The nanobody in this study covered a patch of RPB4 from Hepatospora eriocheir where two helices and their adjoining loops mix acidic and amide side chains with aromatic and aliphatic ones. All structures and effects on binding described here came from computer predictions, not from measurements.

Target sequence: MFELGEENRKASIPEVYHIMNEIKDRYQYNNSNRAIVFRETFEYVRELNQIENSKDLENLKKLLKEEFYLKGDDISSLLSLFPSTVVEVRALIPTLKYIDDEIIKQFLNQMKKIKK

Starting nanobody: EVQLVESGGGLVQPGGSLRLSCAASGFTLSGGLAAWFRQAPGKEREGVSGIRTLIGTTYYADSVKGRFTISSDNAKNTVYLQMNSLRPEDTAVYYCARQVPEGADYRWIDATYYWGKGTLVTVSS

Backbone model:
């Protein structure tokens, strides 16, 4: 679990992926236990990541915060779980349960545009 | 402090057009909803139109759909309402509204807003 700077929230899977991707060369040929754990963790996070482009990630985070005023942990949950339907959002992220369907559909449409 | 200043109101004949402007000052509001509401004498304030300023989604009351167009210029922190084919029943004070970022309600009609002081639109019969 990672904390992101001054926001004091849990990091999302894509955020962890891109941080680890930036430093992966430090662990490429090292056989220490720390390096082995790093590479295994990175591969796991890579398999779960839905956002390959780091610029797209930053733009989506900004949009979810500034257009829809979503809270930091809800943004992290959306980025990590990457739901595709209103039903999934409400089932997986209880703090968003009472948001109107139209609004959930709008931010899901924005997320869909950047999925790879 | 956020201040919203409407302009463009006035007297117009039925069938005419007006363009309302709403400039925000005090600080720049990035993203979120902007909207126009109106209140005719003896009536409750009602929603006219809304826009999500970053993604461009627009909303209209049924009574104005096809006649009014909302738009935003984010660089100027300004929201516009183009009102065409005006009718006497459009006579009202028109209020600009910008979403409070800490509001709990995300639907345009139910959002928490900063409010402007209003501009009078009179459509003479």
């Amino acid at each position: 679990m990672f904390e992101l700077g001054e926001e004091n929230r849990k990091a999302s899977i894509p955020e962890v992926y891109h941080i680890m991707n930036e430093i992966k060369d430090r662990y490429q040929y090292n056989n220490s236990n720390r390096a082995i754990v790093f590479r295994e963790t990175f591969e796991y996070v890579r398999e779960l990541n839905q956002i390959e482009n780091s610029k797209d990630l930053e733009n989506l985070k900004k949009l979810l915060k500034e257009e829809f005023y979503l809270k930091g942990d809800d943004i992290s949950s959306l980025l990590s779980l990457f739901p595709s339907t209103v039903v999934e959002v409400r089932a997986l992220i209880p703090t968003l349960k009472y948001i109107d369907d139209e609004i959930i559909k709008q931010f899901l449409n924005q997320m869909k545009k950047i999925k790879k | 402090e956020v201040q919203l200043v409407e302009s463009g109101g006035g007297l117009v004949q039925p069938g005419g057009s007006l363009r309302l402007s709403c400039a925000a000052s005090g600080f720049t509001l990035s993203g979120g909803l902007a909207a126009w509401f109106r209140q005719a004498p003896g009536k409750e304030r009602e929603g006219v139109s809304g826009i999500r300023t970053l993604i461009g989604t627009t909303y209209y009351a049924d009574s104005v759909k096809g006649r009014f167009t909302i738009s935003s210029d984010n660089a100027k922190n300004t929201v516009y309402l183009q009102m065409n084919s005006l009718r006497p029943e459009d006579t009202a004070v028109y209020y600009c509204a910008r979403q409070v970022p800490e509001g709990a309600d995300y639907r345009w009609i139910d959002a928490t807003y900063y409010w402007g002081k209003g501009t009078l639109v009179t459509v003479s019969s």

Residues are numbered sequentially along each chain, without an antibody numbering scheme. At the start, the binder's CDR1 and CDR2 hydrogen-bonded to target Glu66 and Glu67, CDR2 also reached target Gln106, and CDR3 lay against target Tyr69, Ile99 and Asp100. Each mutant was made from the running best and compared with it.

## Mutant 1: P101V

P101V, in CDR3, was predicted to be severely damaging. Binder Pro101 had rested against target Tyr69, whereas the valine mutant could not be placed reliably on the target. Valine is also nonpolar, so the loss may reflect proline's ring, which both restrains a loop and fits well against aromatic faces. The starting design remained the running best.

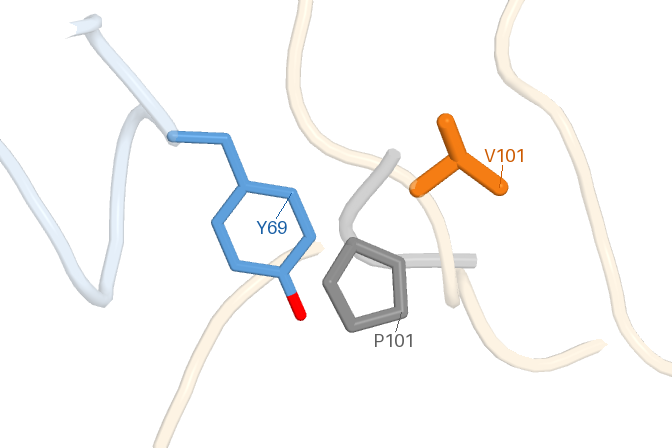
P101V beside target Tyr69, with the old side chain gray, the new one orange and target residues blue. Here and below, any dashes link polar atoms that lie close in one sampled model; the text counts only contacts that most of the models share.

## Mutant 2: G32D+I55L

With G32D+I55L, in CDR1 and CDR2, predicted affinity fell sharply. Binder Gly32 had made backbone hydrogen bonds to target Glu66 and Glu67, while binder Ile55 met Leu63, Glu67 and Gln110 and bonded to Glu67 through its backbone. No dependable pose emerged. An aspartate beside two glutamates could be repelled, but the two mutations were not separated.

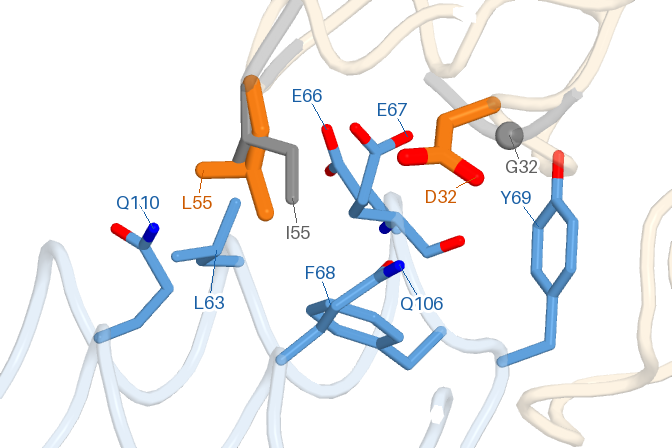
G32D+I55L laid onto the earlier pose, near target Leu63, Glu66, Glu67 and Gln110.

## Mutant 3: D105Y+Y106N

D105Y+Y106N, both in CDR3, gave a predicted gain and became the running best. Binder Tyr106 had lain against target Phe68, Tyr69, Ile99 and Ile103 and hydrogen-bonded to the Tyr69 backbone; Asn106 only grazed Ile103. Binder Asp105 had lacked a stable partner, while Tyr105 brushed Tyr69, Ile99 and Ile103. These sparser contacts do not explain the gain, though removing a negative charge near an acidic surface may have helped.

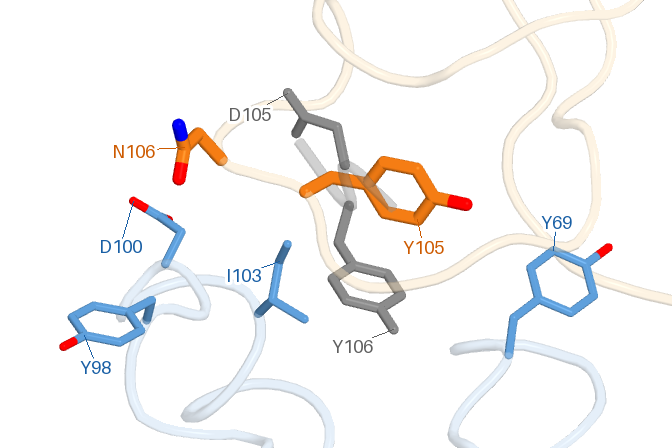
D105Y+Y106N with the old binder laid onto the new pose, near target Tyr69, Asp100 and Ile103.

## Mutant 4: G32R+E102R

A large predicted loss followed G32R+E102R, in CDR1 and CDR3. Binder Gly32 had bonded to target Glu66 and Glu67, and the binder's Glu102 had only skimmed target Tyr69. Arginines might seem suited to an acidic target, yet the mutant found no convincing pose. Lack of room at position 32 may have outweighed any attraction.

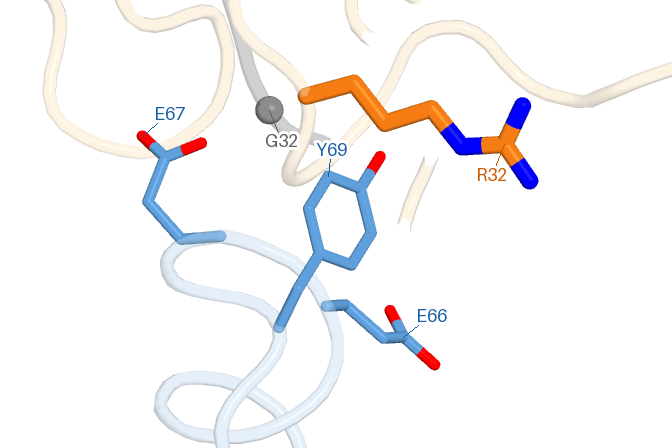
G32R laid onto the earlier pose, beside target Glu66, Glu67 and Tyr69.

## Mutant 5: R107Y

R107Y, in CDR3, was predicted to be advantageous and was carried forward. Binder Arg107 by now had no lasting contact, whereas tyrosine lightly touched target Asp100 and Glu102. Elsewhere, binder Arg52 gained contact with target Glu67, Thr57 with Gln106, and Ala104 with Tyr69, while binder Gly31 lost a backbone hydrogen bond to Tyr69. The benefit may therefore have come from the loops settling differently.

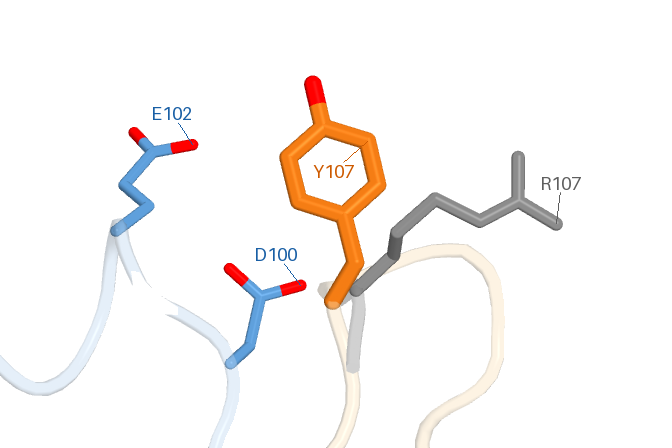
R107Y beside target Asp100 and Glu102.

## Mutant 6: R52L+I55E

The CDR2 pair R52L+I55E lowered predicted affinity steeply. Binder Arg52 had lain against target Glu67 and Phe68 and hydrogen-bonded to Gln106; binder Ile55 had contacted Leu63, Glu67, Gln106 and Gln110. The mutant's placement was uncertain. Removing a positive charge and adding a negative one beside target Glu67 is a plausible cause, though neither mutation was tested alone.

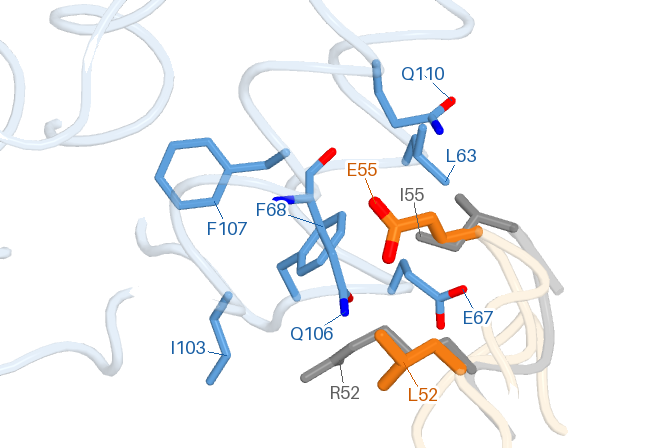
R52L+I55E laid onto the earlier pose, near target Leu63, Glu67, Phe68 and Gln106.

## Mutant 7: G32I+Y107I

G32I+Y107I, in CDR1 and CDR3, was predicted to be very damaging. Binder Gly32 had bonded to target Glu66 and Glu67, while binder Tyr107 sat at the fringe of Asp100 and Glu102. No reliable complex was modelled. A branched side chain could crowd the close approach of CDR1, although this pair alone could not assign the blame.

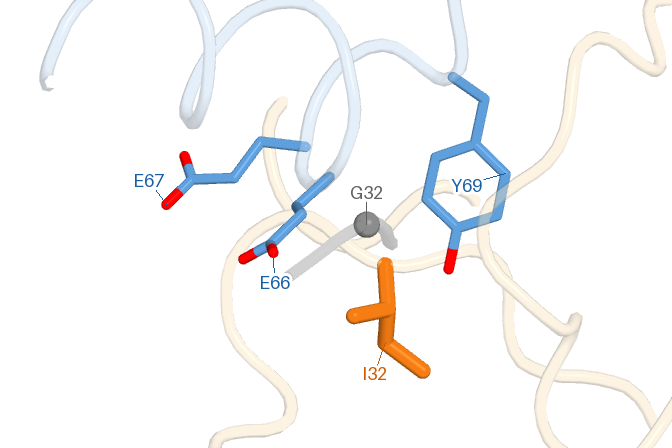
G32I beside target Glu66, Glu67 and Tyr69.

## Mutant 8: G32L+R52S

Predicted affinity dropped heavily with G32L+R52S, in CDR1 and CDR2. No trustworthy pose remained to replace the bonds from binder Gly32 to target Glu66 and Glu67, or the contacts of binder Arg52 with Glu67, Phe68 and Gln106. Leucine may have added bulk where space was tight, while serine may have been too short to cover Phe68.

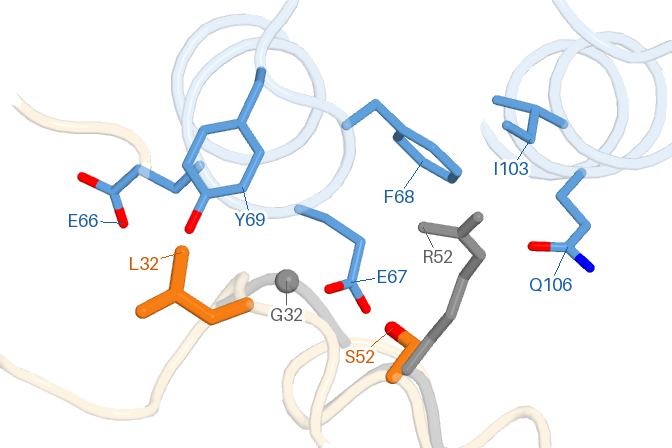
G32L+R52S laid onto the earlier pose, near target Glu66, Glu67, Phe68 and Gln106.

## Mutant 9: G32A+I55Q

G32A+I55Q, again in CDR1 and CDR2, produced a large predicted loss. Binder Gly32 and Ile55 had both directed backbone hydrogen bonds at target Glu67, and the mutant could not be positioned with confidence. Even alanine's methyl group might disturb that approach, but polar glutamine could also be a poor partner for target Leu63.

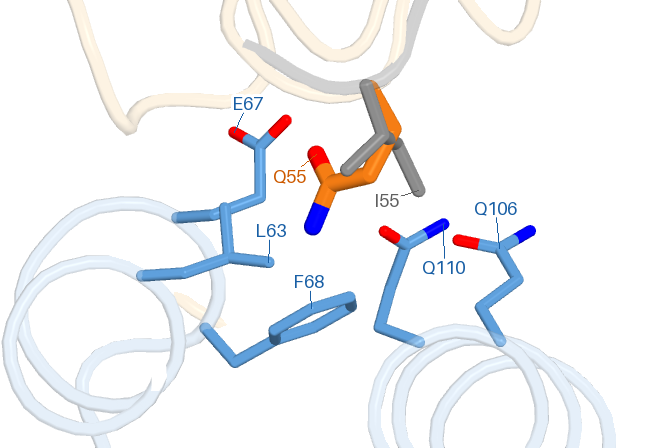
I55Q laid onto the earlier pose, near target Leu63, Glu67, Gln106 and Gln110.

## Mutant 10: V100N

V100N, in CDR3, was predicted to be damaging, though less drastically. Binder Val100 had just grazed target Tyr69, and asparagine kept no persistent contact. Binder Gly31 regained its bond to Tyr69, but binder Tyr105 lost a backbone-to-backbone hydrogen bond with target Asp100. Valine may thus have supported the shape of CDR3 more than it gripped the target.

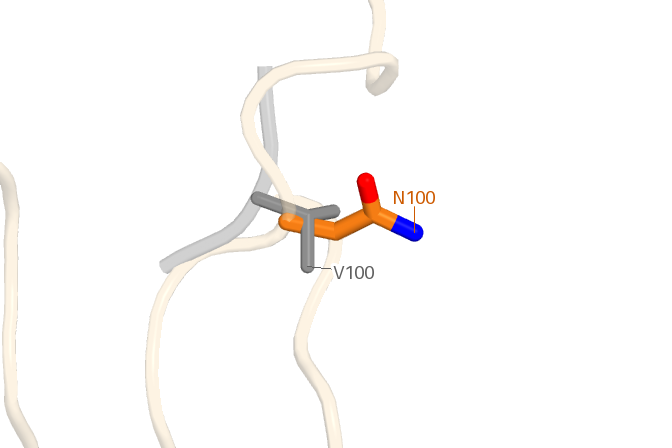
V100N, with no target residue close enough to be drawn.

## Mutant 11: G32P

For G32P, in CDR1, predicted affinity fell a long way. Binder Gly32 had hydrogen-bonded to target Glu66 and Glu67; with proline there was no credible pose. This single mutation showed that position 32 was itself sensitive. Proline lacks a backbone NH and, like every replacement tried here, adds bulk and restricts conformations open to glycine.

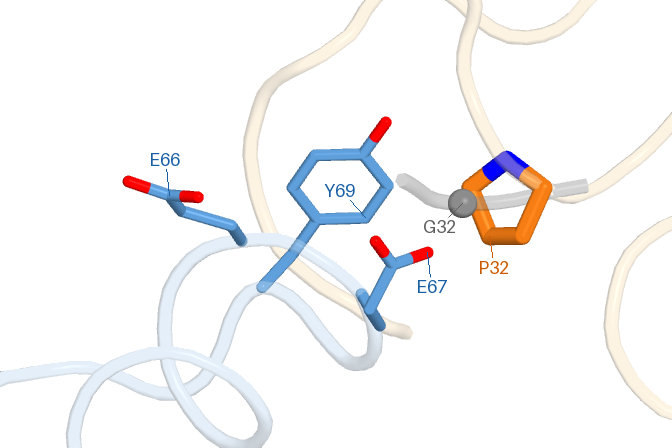
G32P beside target Glu66, Glu67 and Tyr69.

## Mutant 12: Y59F+A104P

Y59F+A104P, in CDR2 and CDR3, brought a major predicted loss. Binder Phe59 still lay against target Glu102 and touched Gln106, but lacked the hydroxyl for tyrosine's hydrogen bond to Gln106. Binder Pro104 lost alanine's contact with target Tyr69. As in mutant 10, the Gly31 bond returned while binder Tyr105 lost its bond to target Asp100. The missing hydroxyl, a distorted CDR3 or both could be responsible.

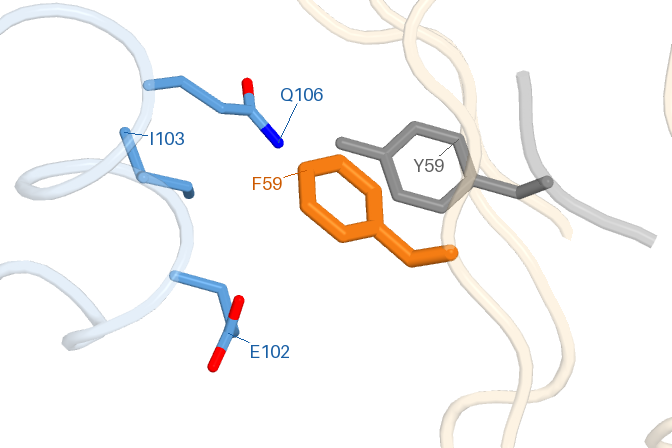
Y59F beside target Glu102, Ile103 and Gln106.

## Mutant 13: G32D+L54F

G32D+L54F, in CDR1 and CDR2, was predicted to be highly damaging. Binder Leu54 had nestled against target Leu63, Glu66 and Glu67, joining binder Gly32 in bonding to Glu67. The mutant had no well-defined pose. Phenylalanine might be too large there, but the loss of glycine could suffice to explain the result.

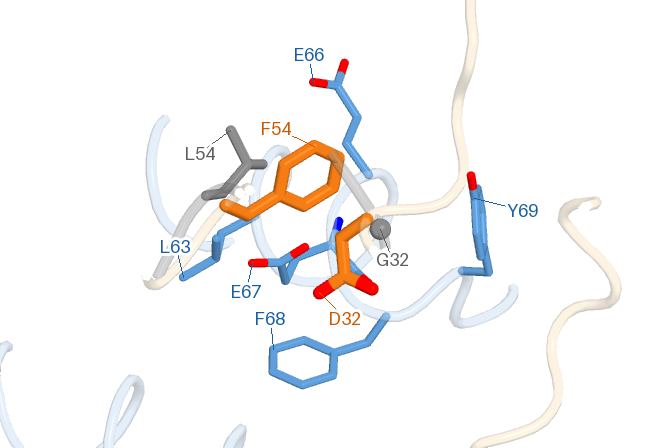
G32D+L54F laid onto the earlier pose, near target Leu63, Glu66 and Glu67.

## Mutant 14: G32Q+Y105A

A steep predicted loss came with G32Q+Y105A, in CDR1 and CDR3. Binder Tyr105 had by now settled against target Leu70, Leu96 and Ile99, with its backbone bonded to Asp100. No reliable pose was found. Alanine could hardly cover that hydrophobic patch, but its effect cannot be separated from replacing binder Gly32 beside target Glu66 and Glu67.

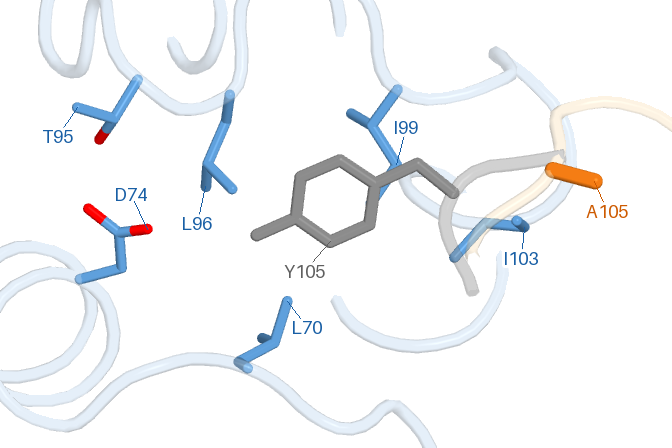
Y105A laid onto the earlier pose, near target Leu70, Leu96 and Ile99.

## Mutant 15: R52M+D110N

With R52M+D110N, in CDR2 and CDR3, predicted affinity rose, giving a new running best. Binder Met52 gave up arginine's contact with target Glu67 and hydrogen bond to Gln106, instead lying against Phe68 and Gln106. Binder position 110 had no regular contact before or after. Binder Gly31 regained its bond to target Tyr69, while Ala104 left Tyr69 and Tyr105 left Leu96. Flexible, nonpolar methionine may suit Phe68, and Asn110 removed a negative charge, but the gain belonged to the pair.

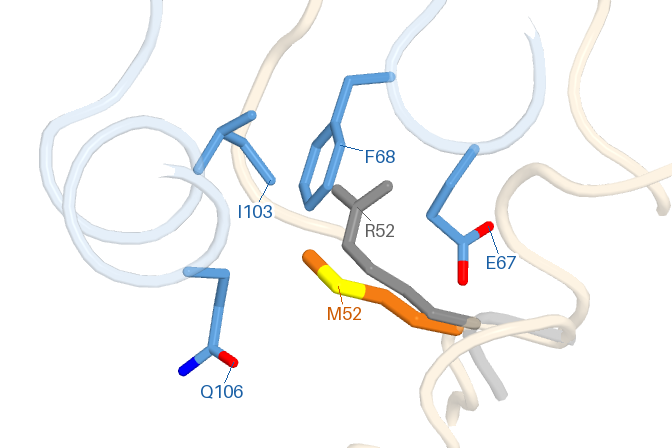
R52M beside target Glu67, Phe68, Ile103 and Gln106.

## Mutant 16: G32I

G32I, in CDR1, was predicted to be severely damaging. Binder Gly32 had retained its backbone hydrogen bond to target Glu67, and isoleucine left the complex without a dependable pose. Unlike proline, isoleucine keeps its NH, so bulk or backbone geometry is the likelier common explanation.

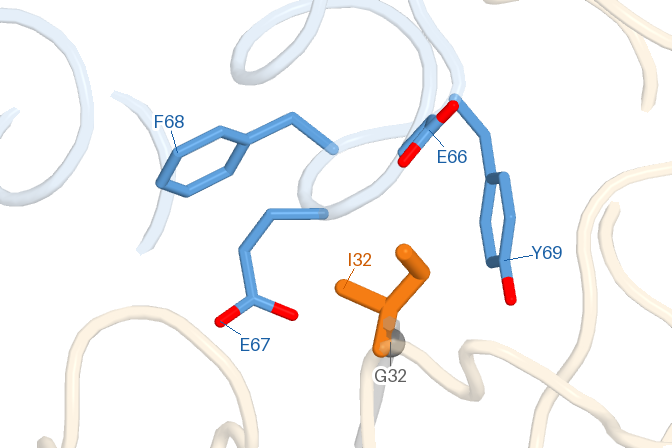
G32I laid onto the earlier pose, beside target Glu66, Glu67, Phe68 and Tyr69.

## What the target wants

The best design was mutant 15, carrying R52M+D105Y+Y106N+R107Y+D110N. It was predicted to bind far better than the start, with moderate confidence in the modelled interface.

Final nanobody: EVQLVESGGGLVQPGGSLRLSCAASGFTLSGGLAAWFRQAPGKEREGVSGIMTLIGTTYYADSVKGRFTISSDNAKNTVYLQMNSLRPEDTAVYYCARQVPEGAYNYWINATYYWGKGTLVTVSS

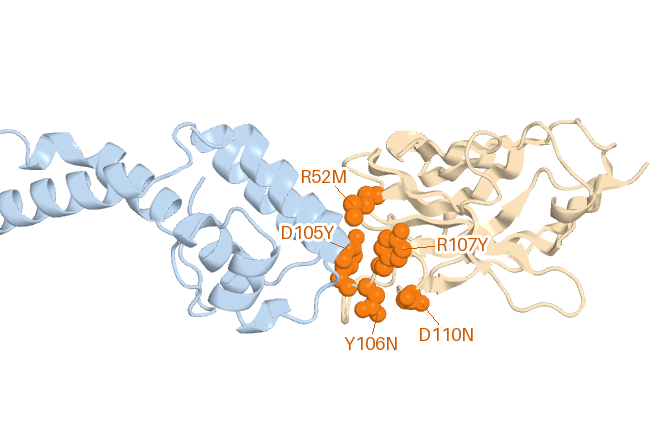
The final complex, with the target pale blue, the binder pale orange and side chains that differ from the start as orange spheres.

The predictions favor a binder that surrounds target Glu67 with backbone hydrogen bonds, here from Gly32, Thr53, Leu54 and Ile55. Position 32 appears to need glycine: every mutant replacing it fared far worse, including the two single mutations. Aliphatic side chains at binder positions 54 and 55 covered target Leu63, although neither was varied alone.

Around target Phe68, Gln106 and Glu102, the favored design had flexible, nonpolar Met52 and the hydrogen-bonding hydroxyls of Thr57 and Tyr59. In CDR3, the predictions favor Pro101 against target Tyr69, Val100 beside it, and Tyr107 against target Glu102. The favored arrangement also set the binder's aromatic Tyr105 against target Tyr69 and Ile99, with its backbone bonded to Asp100.

The predictions argue against any side chain at binder position 32, against disturbing the CDR3 shape that reaches target Asp100, and, more tentatively, against acidic residues near target Glu67. Charge matching alone was a poor guide, since the best design shed two arginines despite the acidic surface.